# Design review: a nanobody against L-ectoine synthase

The target was L-ectoine synthase from Pseudomonas, an enzyme that makes ectoine, a small solute that helps bacteria withstand salt stress. The sequence used may be one domain of the protein.

Target sequence: MFVRNKSDIEKTAHFVEWGAGTSHRLLTEKDGMGYTVCHTVVRAGTESLLHYRNHLEACYCIAGEGEIEDMEGNVYPIRPGDIYVLDQHDRHYLRGGKDQDLILVSVFNPPLKGDERHNLNDASGSAY

The binder was a nanobody of 112 residues, numbered here sequentially along the chain.

Starting nanobody: EVQLVESGGGLVQAGGSLRLSCVASGITIDDSSMAWYRQPPGNERDWVATIGHKLIRYADSVKGRFTVSRDNAKNTLYLQMNSLEPEDTATYYCWDDFHRIWGQGTLVTVSS

Here is the predicted structure of the unmutated complex.
Amino acid sequence: MFVRNKSDIEKTAHFVEWGAGTSHRLLTEKDGMGYTVCHTVVRAGTESLLHYRNHLEACYCIAGEGEIEDMEGNVYPIRPGDIYVLDQHDRHYLRGGKDQDLILVSVFNPPLKGDERHNLNDASGSAY
Amino acid sequence: EVQLVESGGGLVQAGGSLRLSCVASGITIDDSSMAWYRQPPGNERDWVATIGHKLIRYADSVKGRFTVSRDNAKNTLYLQMNSLEPEDTATYYCWDDFHRIWGQGTLVTVSS
């Protein structure tokens, strides 16, 4: 049994920051739980194209607002209390709100190692 | 090799205009979500504008004055900055979200 705070990992490789947001990987593969839990921020006014080839993902919105778009053009607003689930390794667009960051609890299975930086290229796909 | 290279920064008087360019090499930006950020001296990097799949968005502080666009034939992202104010002084960075890459930055200084 242990307790970990977001601040405990902010100076480690398990905190990842990029233009569109941040990811605090609070549980990773070495913790032995079979999944990863992240505190995820998607910055207001941003858009990312994401494809998690090696993990399933579910994200629960705890604050702010945003939207998710599938590859068929369907757009789903996301607000506090919503969960969205990528149960087919779905390629998708993820957007922060117009004026508010989208704050998520992101769950991955199998777990991340914790230091992955998402890089979609045409040949290799995401390390996630 | 994948690179983003910004240019077009410089010294300009308040009320003036500049056009920033960000040239991508080693990748294409056709359908990428691209953005401009800026870092004022001694401050955090702030979001300025996004040009994405089906949207263009601006920070409130630049709305109506700045215009983001891209030219896919030149593999180039642009930021047209009009009615510049001293508060717009910053290093401006290009961001490609699909490839998760920053440019090196171009300095814009707006004098009063």

The site on the target mixed strands and loops. Its strand residues T46, E47, S48 and L49 formed a central strip, with E69, Y93 and R95 nearby. The loops around G19 and G45 lay beside it, and W18, H118 and L120 offered larger surfaces. The site therefore held two acids, E47 and E69, along with greasy and aromatic patches.

In the starting model, the nanobody's S33, H53, K54 and L55 covered the strip around E47, E69, Y93 and R95. Its third loop, with W95, D97, F98 and R100, reached W18, S48, L49, L120 and H118. W47, from the framework, packed against G45.

All structures and outcomes here are computed, not measured: they are what a structure prediction model expects, and real binding may differ.

## 1. R to K at position 100

The first candidate carried one mutation in the nanobody's third loop, R to K at position 100. It was predicted to be strongly harmful, so the starting nanobody remained the working design. R100 had packed on the target's W18 and H118. With K100, the model no longer placed the binder with confidence, so no new contacts can be read. Lysine keeps the positive charge but lacks arginine's broad, flat end group, which may have made it a poorer partner for those two aromatic residues.

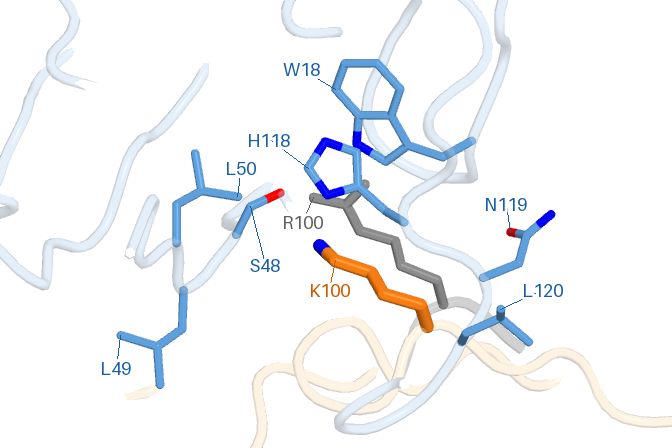
R to K at position 100, with the old side chain in gray, the new one in orange and target residues including W18, H118 and L120 in blue. Each close-up shows one of several predicted models, with close polar atoms joined by dashes; only those that persist from model to model count as bonds in the text.

## 2. H to R at position 53

This candidate changed H to R at position 53, in the second loop. It underperformed the working design in silico by a wide margin and was not carried forward. H53 had packed on the target's Y93, while its backbone made a hydrogen bond to E47. The model found no dependable placement for the R53 version. Arginine is longer and bulkier than histidine, so a likely reason is that it did not fit the space beside Y93, even with acids nearby.

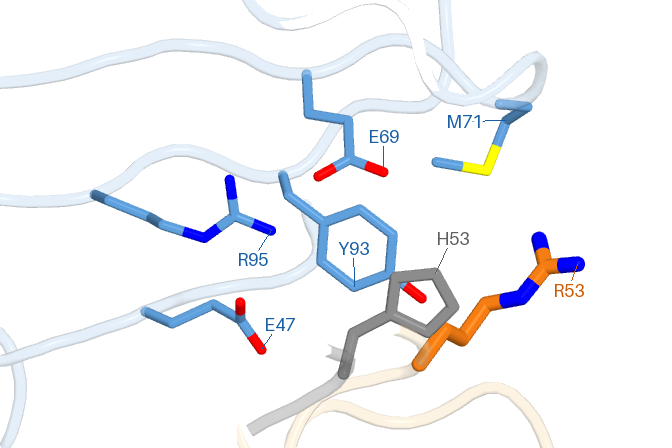
H to R at position 53, shown with target residues E47, E69 and Y93.

## 3. D to Y at position 97

Here the mutation was D to Y at position 97, in the third loop. By the model, the candidate was far less likely to bind, and D97 stayed. That aspartate had packed on the target's S48 and made a hydrogen bond to it. With Y97 the predicted arrangement became unreliable. Tyrosine is much larger and carries no negative charge, so it probably could not replace a compact acid facing a small polar residue.

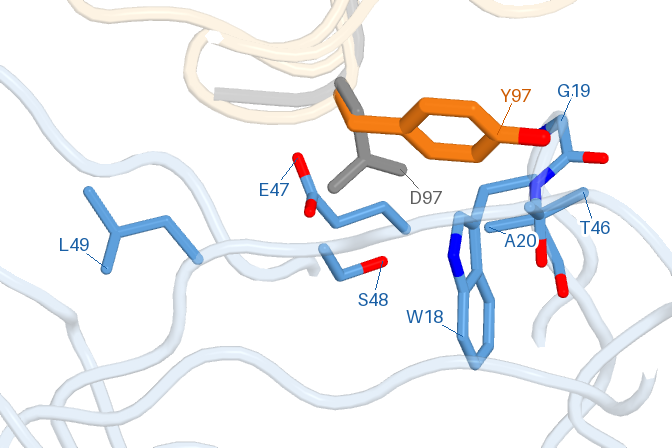
D to Y at position 97, with the variant laid onto the earlier design's pose near target residues E47, S48 and L49.

## 4. G to F at position 52

The fourth candidate replaced G with F at position 52, in the second loop. The predicted effect was severe harm, and the working design was again unchanged. G52 had only light contact with the target's E47, so little direct interaction was at stake. The F52 version nevertheless lost its confident placement. Glycine has no side chain and phenylalanine has a large one, which suggests crowding where the loop runs close to the target.

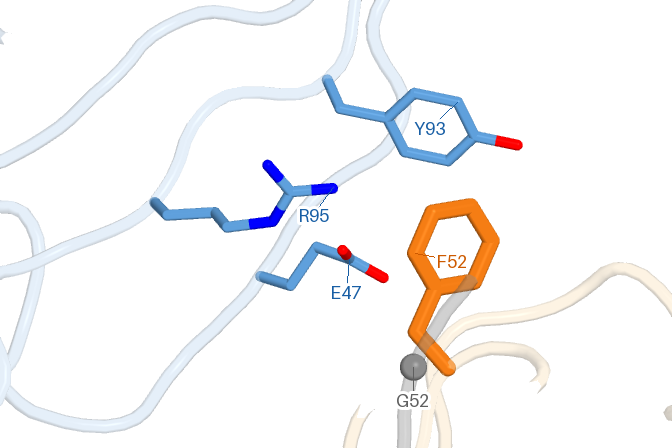
G to F at position 52, with the variant laid onto the earlier design's pose near target residues E47, Y93 and R95.

## 5. F to N at position 98

Position 98, in the third loop, changed from F to N. This candidate outperformed the working design in silico and replaced it, so N98 was carried forward. F98 had packed on the target's L49 and L120 and shared a backbone-to-backbone hydrogen bond with L120. N98 kept only the packing on L49. The new side chain is smaller and polar, but the model showed fewer contacts rather than more, so the contacts do not explain the gain.

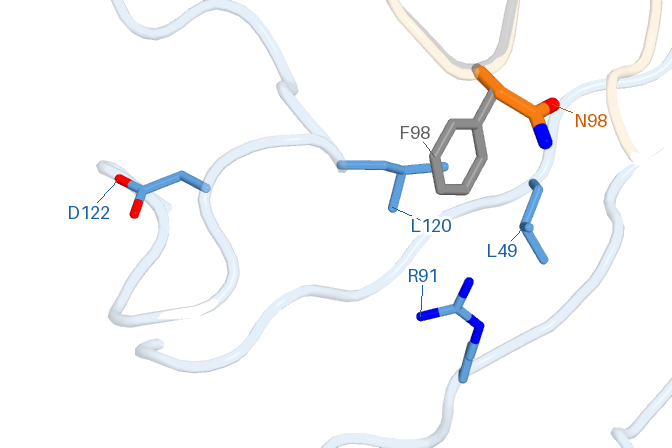
F to N at position 98, shown with target residues L49, R91, L120 and D122.

## 6. H to R at position 53, with R to K at position 100

Two mutations seen earlier were combined on the N98 background: H to R at position 53 and R to K at position 100. Together they were predicted to be highly detrimental, and neither was kept. The working design still had H53 against the target's Y93, with its backbone bonded to E47, and R100 against W18 and H118. The double mutant had no trustworthy placement. Each mutation had also fared badly alone on the starting nanobody, but this candidate cannot show how much each contributed here.

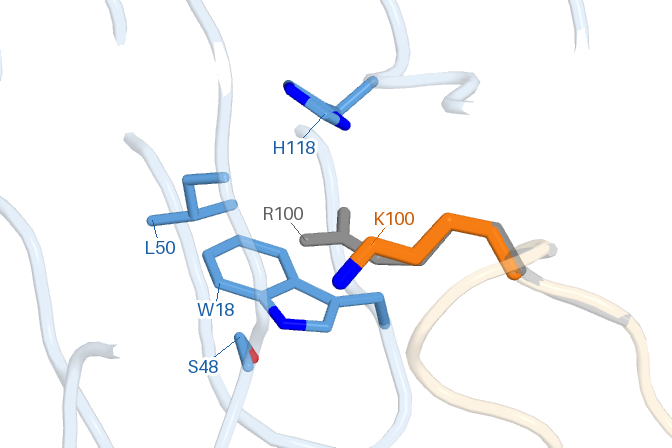
R to K at position 100 from the paired candidate, with the variant laid onto the earlier design's pose near target residues W18, S48, L50 and H118.

## 7. K to R at position 54

The next mutation was K to R at position 54, in the second loop. The model rated the candidate more likely to bind than the working design, and R54 was adopted. K54 had packed on the target's E69 and formed a salt bridge with it. R54 kept both interactions and also packed on V75 and R95, while the neighboring H53 gained a hydrogen bond to E69. Arginine preserves the positive charge and has a larger end group, which probably let it cover more of this acidic spot.

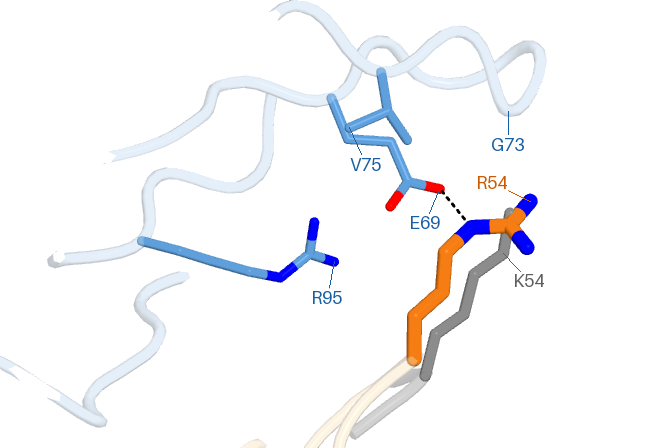
K to R at position 54, shown with target residues E69, G73, V75 and R95.

## 8. R to H at position 100

This candidate tested R to H at position 100. It was predicted to be harmful, though the drop was not among the largest, and R100 stayed in the working design. Both side chains packed on the same target residues, W18 and H118. Histidine is shorter and usually carries less positive charge than arginine, but the listed contacts did not change, so they do not account for the loss.

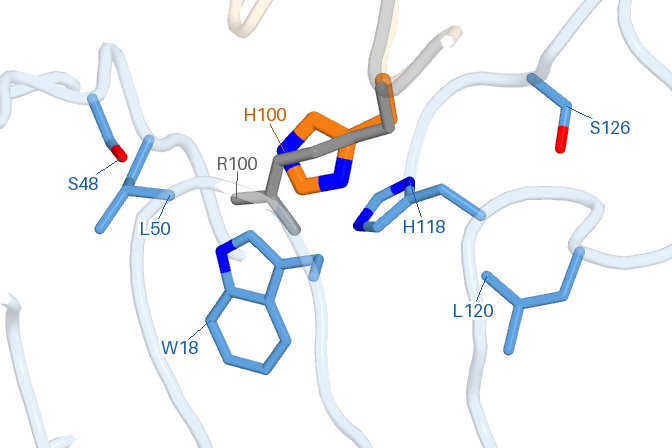
R to H at position 100, shown with target residues including W18, H118 and L120.

## 9. R to G at position 57, with R to K at position 100

Two mutations arrived together: R to G at position 57, at the end of the second loop, and R to K at position 100. The pair outperformed the working design in silico, so G57 and K100 both went forward.

The predicted pose shifted. R57 had packed on the target's K98, whereas G57 only brushed G45. R100 had packed on W18 and H118, whereas K100 packed on D122, A123 and G125 and made a hydrogen bond to the backbone of L49. Elsewhere, W47 gained packing on G19 and T46, and the backbone of R54 gained a hydrogen bond to E47. Hydrogen bonds from Y37 to the backbone of G19 and from T50 to the backbone of G45 were lost.

Removing R57 may have eased repulsion with the like-charged K98, but the pair was not separated, so neither mutation can claim the gain.

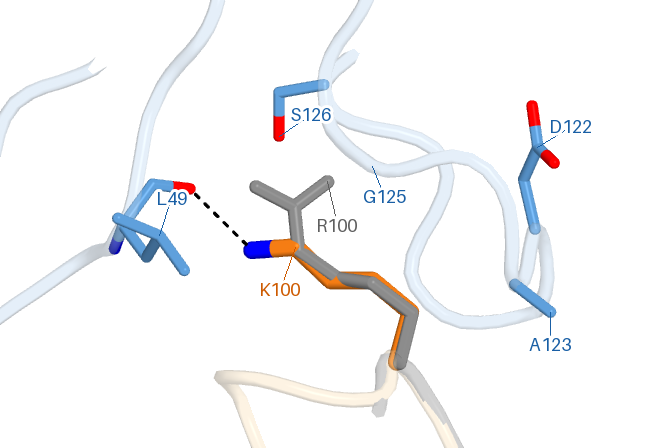
R to K at position 100, with the old binder laid onto the new pose near target residues L49, D122, A123 and G125.

## 10. T to D at position 50

In the second loop, T became D at position 50. The candidate was far less likely to bind, by the model, and T50 was retained. In the shifted pose, T50 sat lightly near the target's G45, T46 and E47. The D50 version had no settled placement. Aspartate brings a negative charge close to E47, itself an acid, so repulsion is a reasonable explanation.

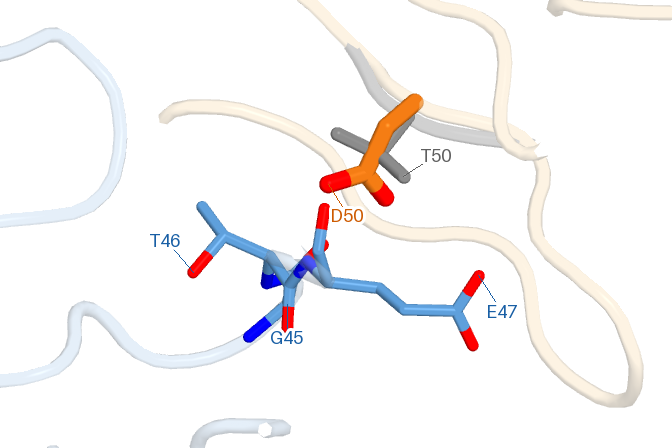
T to D at position 50, with the variant laid onto the earlier design's pose near target residues G45, T46 and E47.

## 11. G to N at position 52

This candidate placed N where the working design had G at position 52. The mutation was predicted to be severely damaging and was dropped. G52 again lay close to the target's E47 with little contact, and the N52 version could not be placed confidently. Asparagine is polar and much smaller than the phenylalanine tried here before, so the shared problem may be the presence of any sizable side chain rather than its greasiness.

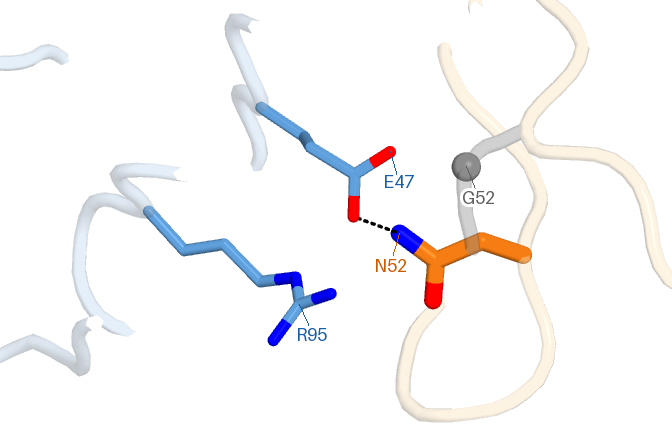
G to N at position 52, shown with target residues E47 and R95.

## 12. D to Y at position 97

D to Y at position 97 returned, now on the updated working design. Again the candidate greatly underperformed in silico, and D97 was kept. In this pose D97 packed on the target's S48 and made a hydrogen bond to the backbone of L49, where it had earlier bonded to S48 itself. Y97 left the model without a reliable arrangement. The earlier inference still fits: a bulky, uncharged side chain is a poor substitute for a small acid here.

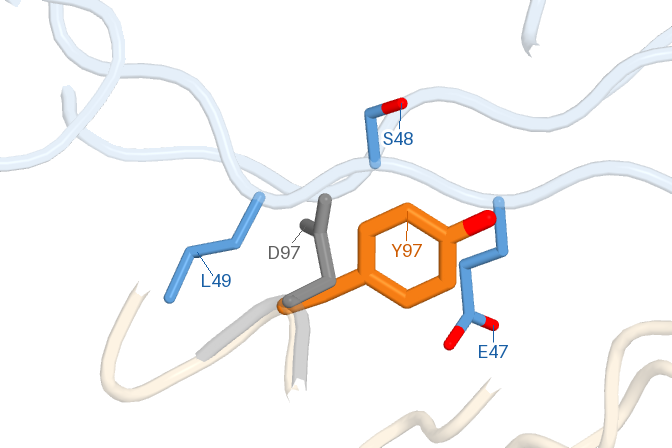
D to Y at position 97, with the variant laid onto the earlier design's pose near target residues E47, S48 and L49.

## 13. N to F at position 98, with K to Q at position 100

Two third-loop mutations were made together: N to F at position 98 and K to Q at position 100. The model predicted a large loss, so N98 and K100 remained.

N98 had packed on the target's L49 and made a hydrogen bond to Y93. F98 packed on L49, A123, S124 and G125 instead. K100 had packed on D122, A123 and G125 and bonded to the backbone of L49, whereas Q100 packed only on H118. W47 lost its packing on G19 and R43, although the binder's K63 gained a salt bridge with the target's D99.

Losing two polar links, along with lysine's charge near D122, may have outweighed the added greasy contact, but the two mutations cannot be judged separately.

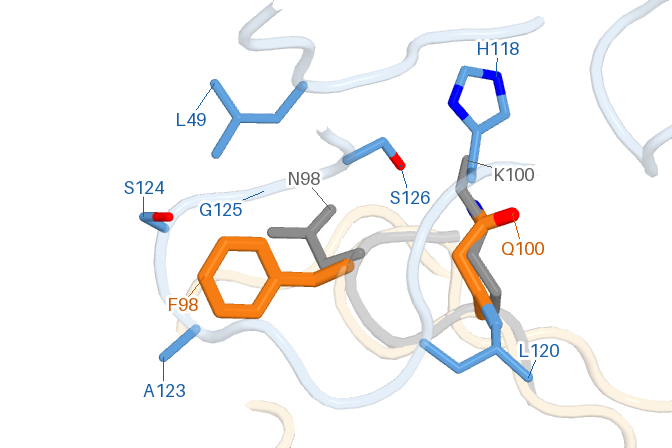
N to F at position 98 and K to Q at position 100, with the old binder laid onto the new pose near target residues L49, H118, A123 and G125.

## 14. L to H at position 55

Position 55, in the second loop, went from L to H. This was predicted to be harmful, a clear loss but not an extreme one, and L55 stayed. L55 had packed on the target's G45, T46, E47 and R95. H55 packed only on E47 and R95, though it added a hydrogen bond to the backbone of G45. The binder's D46 gained a salt bridge with the target's R43, while the backbone of R54 lost its hydrogen bond to E47. The new polar links apparently did not make up for leucine's broader greasy packing.

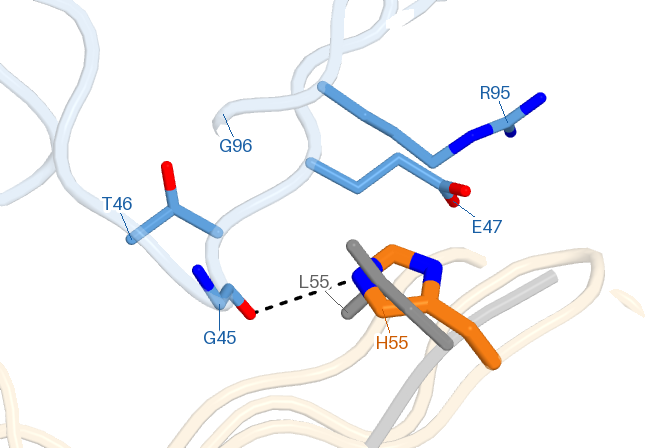
L to H at position 55, shown with target residues G45, T46, E47 and R95.

## 15. H to Y at position 53

Another mutation at position 53 changed H to Y. The candidate fell far behind the working design in the predictions, and H53 was retained. H53 had packed on the target's Y93, made a hydrogen bond to E69 and bonded to E47 through its backbone. Y53 held no lasting contact with the target, and the pose shifted. R54 lost its hydrogen bond to the backbone of G73, and L55 lost its packing on T46. Tyrosine is aromatic like histidine but larger, so size may again have been the difficulty.

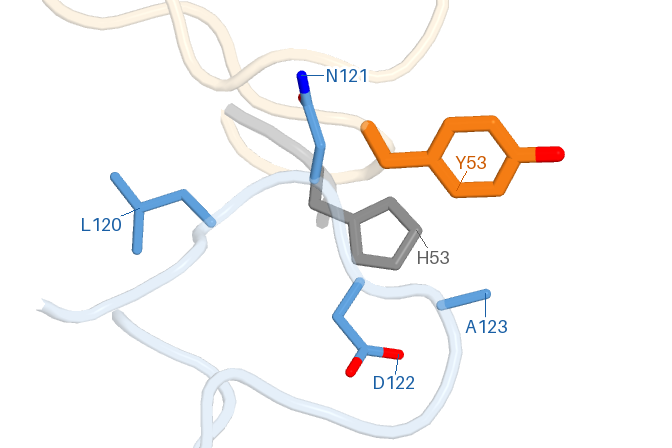
H to Y at position 53, with the old binder laid onto the new pose near target residues L120, N121, D122 and A123.

## 16. D to A at position 31, with L to W at position 55

The last candidate paired D to A at position 31, in the first loop, with L to W at position 55. It was predicted to be strongly harmful, and the working design stood. D31 had only slight contact with the target's Y93, while L55 packed on G45, T46, E47 and R95. The double mutant had no confident placement. Tryptophan may have been too large for leucine's place, but the simultaneous change at position 31 leaves that unproven.

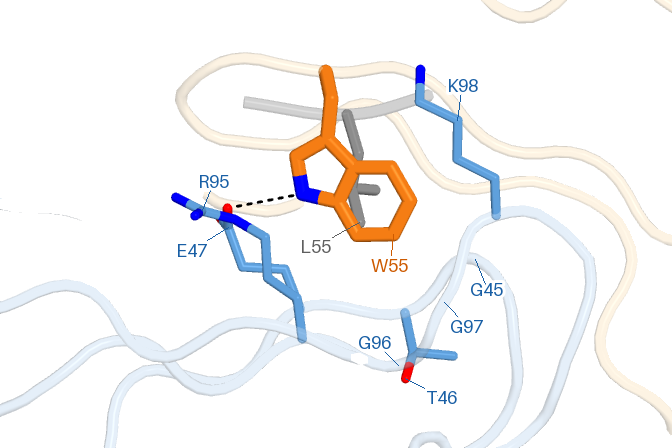
L to W at position 55, shown with target residues including G45, T46, E47 and R95.

## The final design

The best design overall was the one reached with candidate 9. It differed from the starting nanobody by F to N at position 98, K to R at position 54, R to G at position 57 and R to K at position 100. The model ranked it far above the start and was confident in its interface.

Final nanobody: EVQLVESGGGLVQAGGSLRLSCVASGITIDDSSMAWYRQPPGNERDWVATIGHRLIGYADSVKGRFTVSRDNAKNTLYLQMNSLEPEDTATYYCWDDNHKIWGQGTLVTVSS

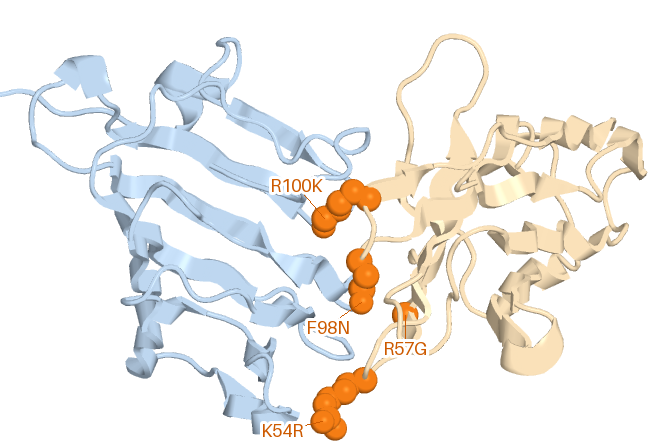
The whole final complex, with the target in pale blue, the binder in pale orange and the side chains that differ from the start as orange spheres.

## What this target wants from a binder

The predictions favor a second loop that answers the target's acids with one well-placed positive charge. At position 54, arginine did better than lysine, reaching E69, V75 and R95. Position 53 favored histidine beside Y93: arginine and tyrosine, both larger, did badly. Position 55 favored leucine over histidine, and tryptophan failed in a pair that leaves its own effect uncertain. Position 52 favored glycine, since both phenylalanine and asparagine were heavily penalized. At position 50, a negative charge near E47 is best avoided.

In the third loop, position 97 favored a compact acid beside S48 and L49, and tyrosine failed there twice. Position 98 favored asparagine over phenylalanine when tested alone, and the return to phenylalanine also failed, though alongside another mutation.

Position 100 depends on its surroundings. Lysine did badly on the starting nanobody, and again when paired with arginine at position 53, but belonged to the successful pair with glycine at position 57. In that pose it reached L49, D122, A123 and G125. Whether glycine 57, the shifted pose or the earlier mutations made lysine acceptable remains open.

S33 on E47, W47 across G19, R43, G45 and T46, and W95 and W102 on L120 also support the final model. None of these four was varied, so keeping them is a cautious choice rather than a tested rule. Overall, the predictions favor small or precisely matched side chains near the central strip, positive charge facing E69, and little added bulk.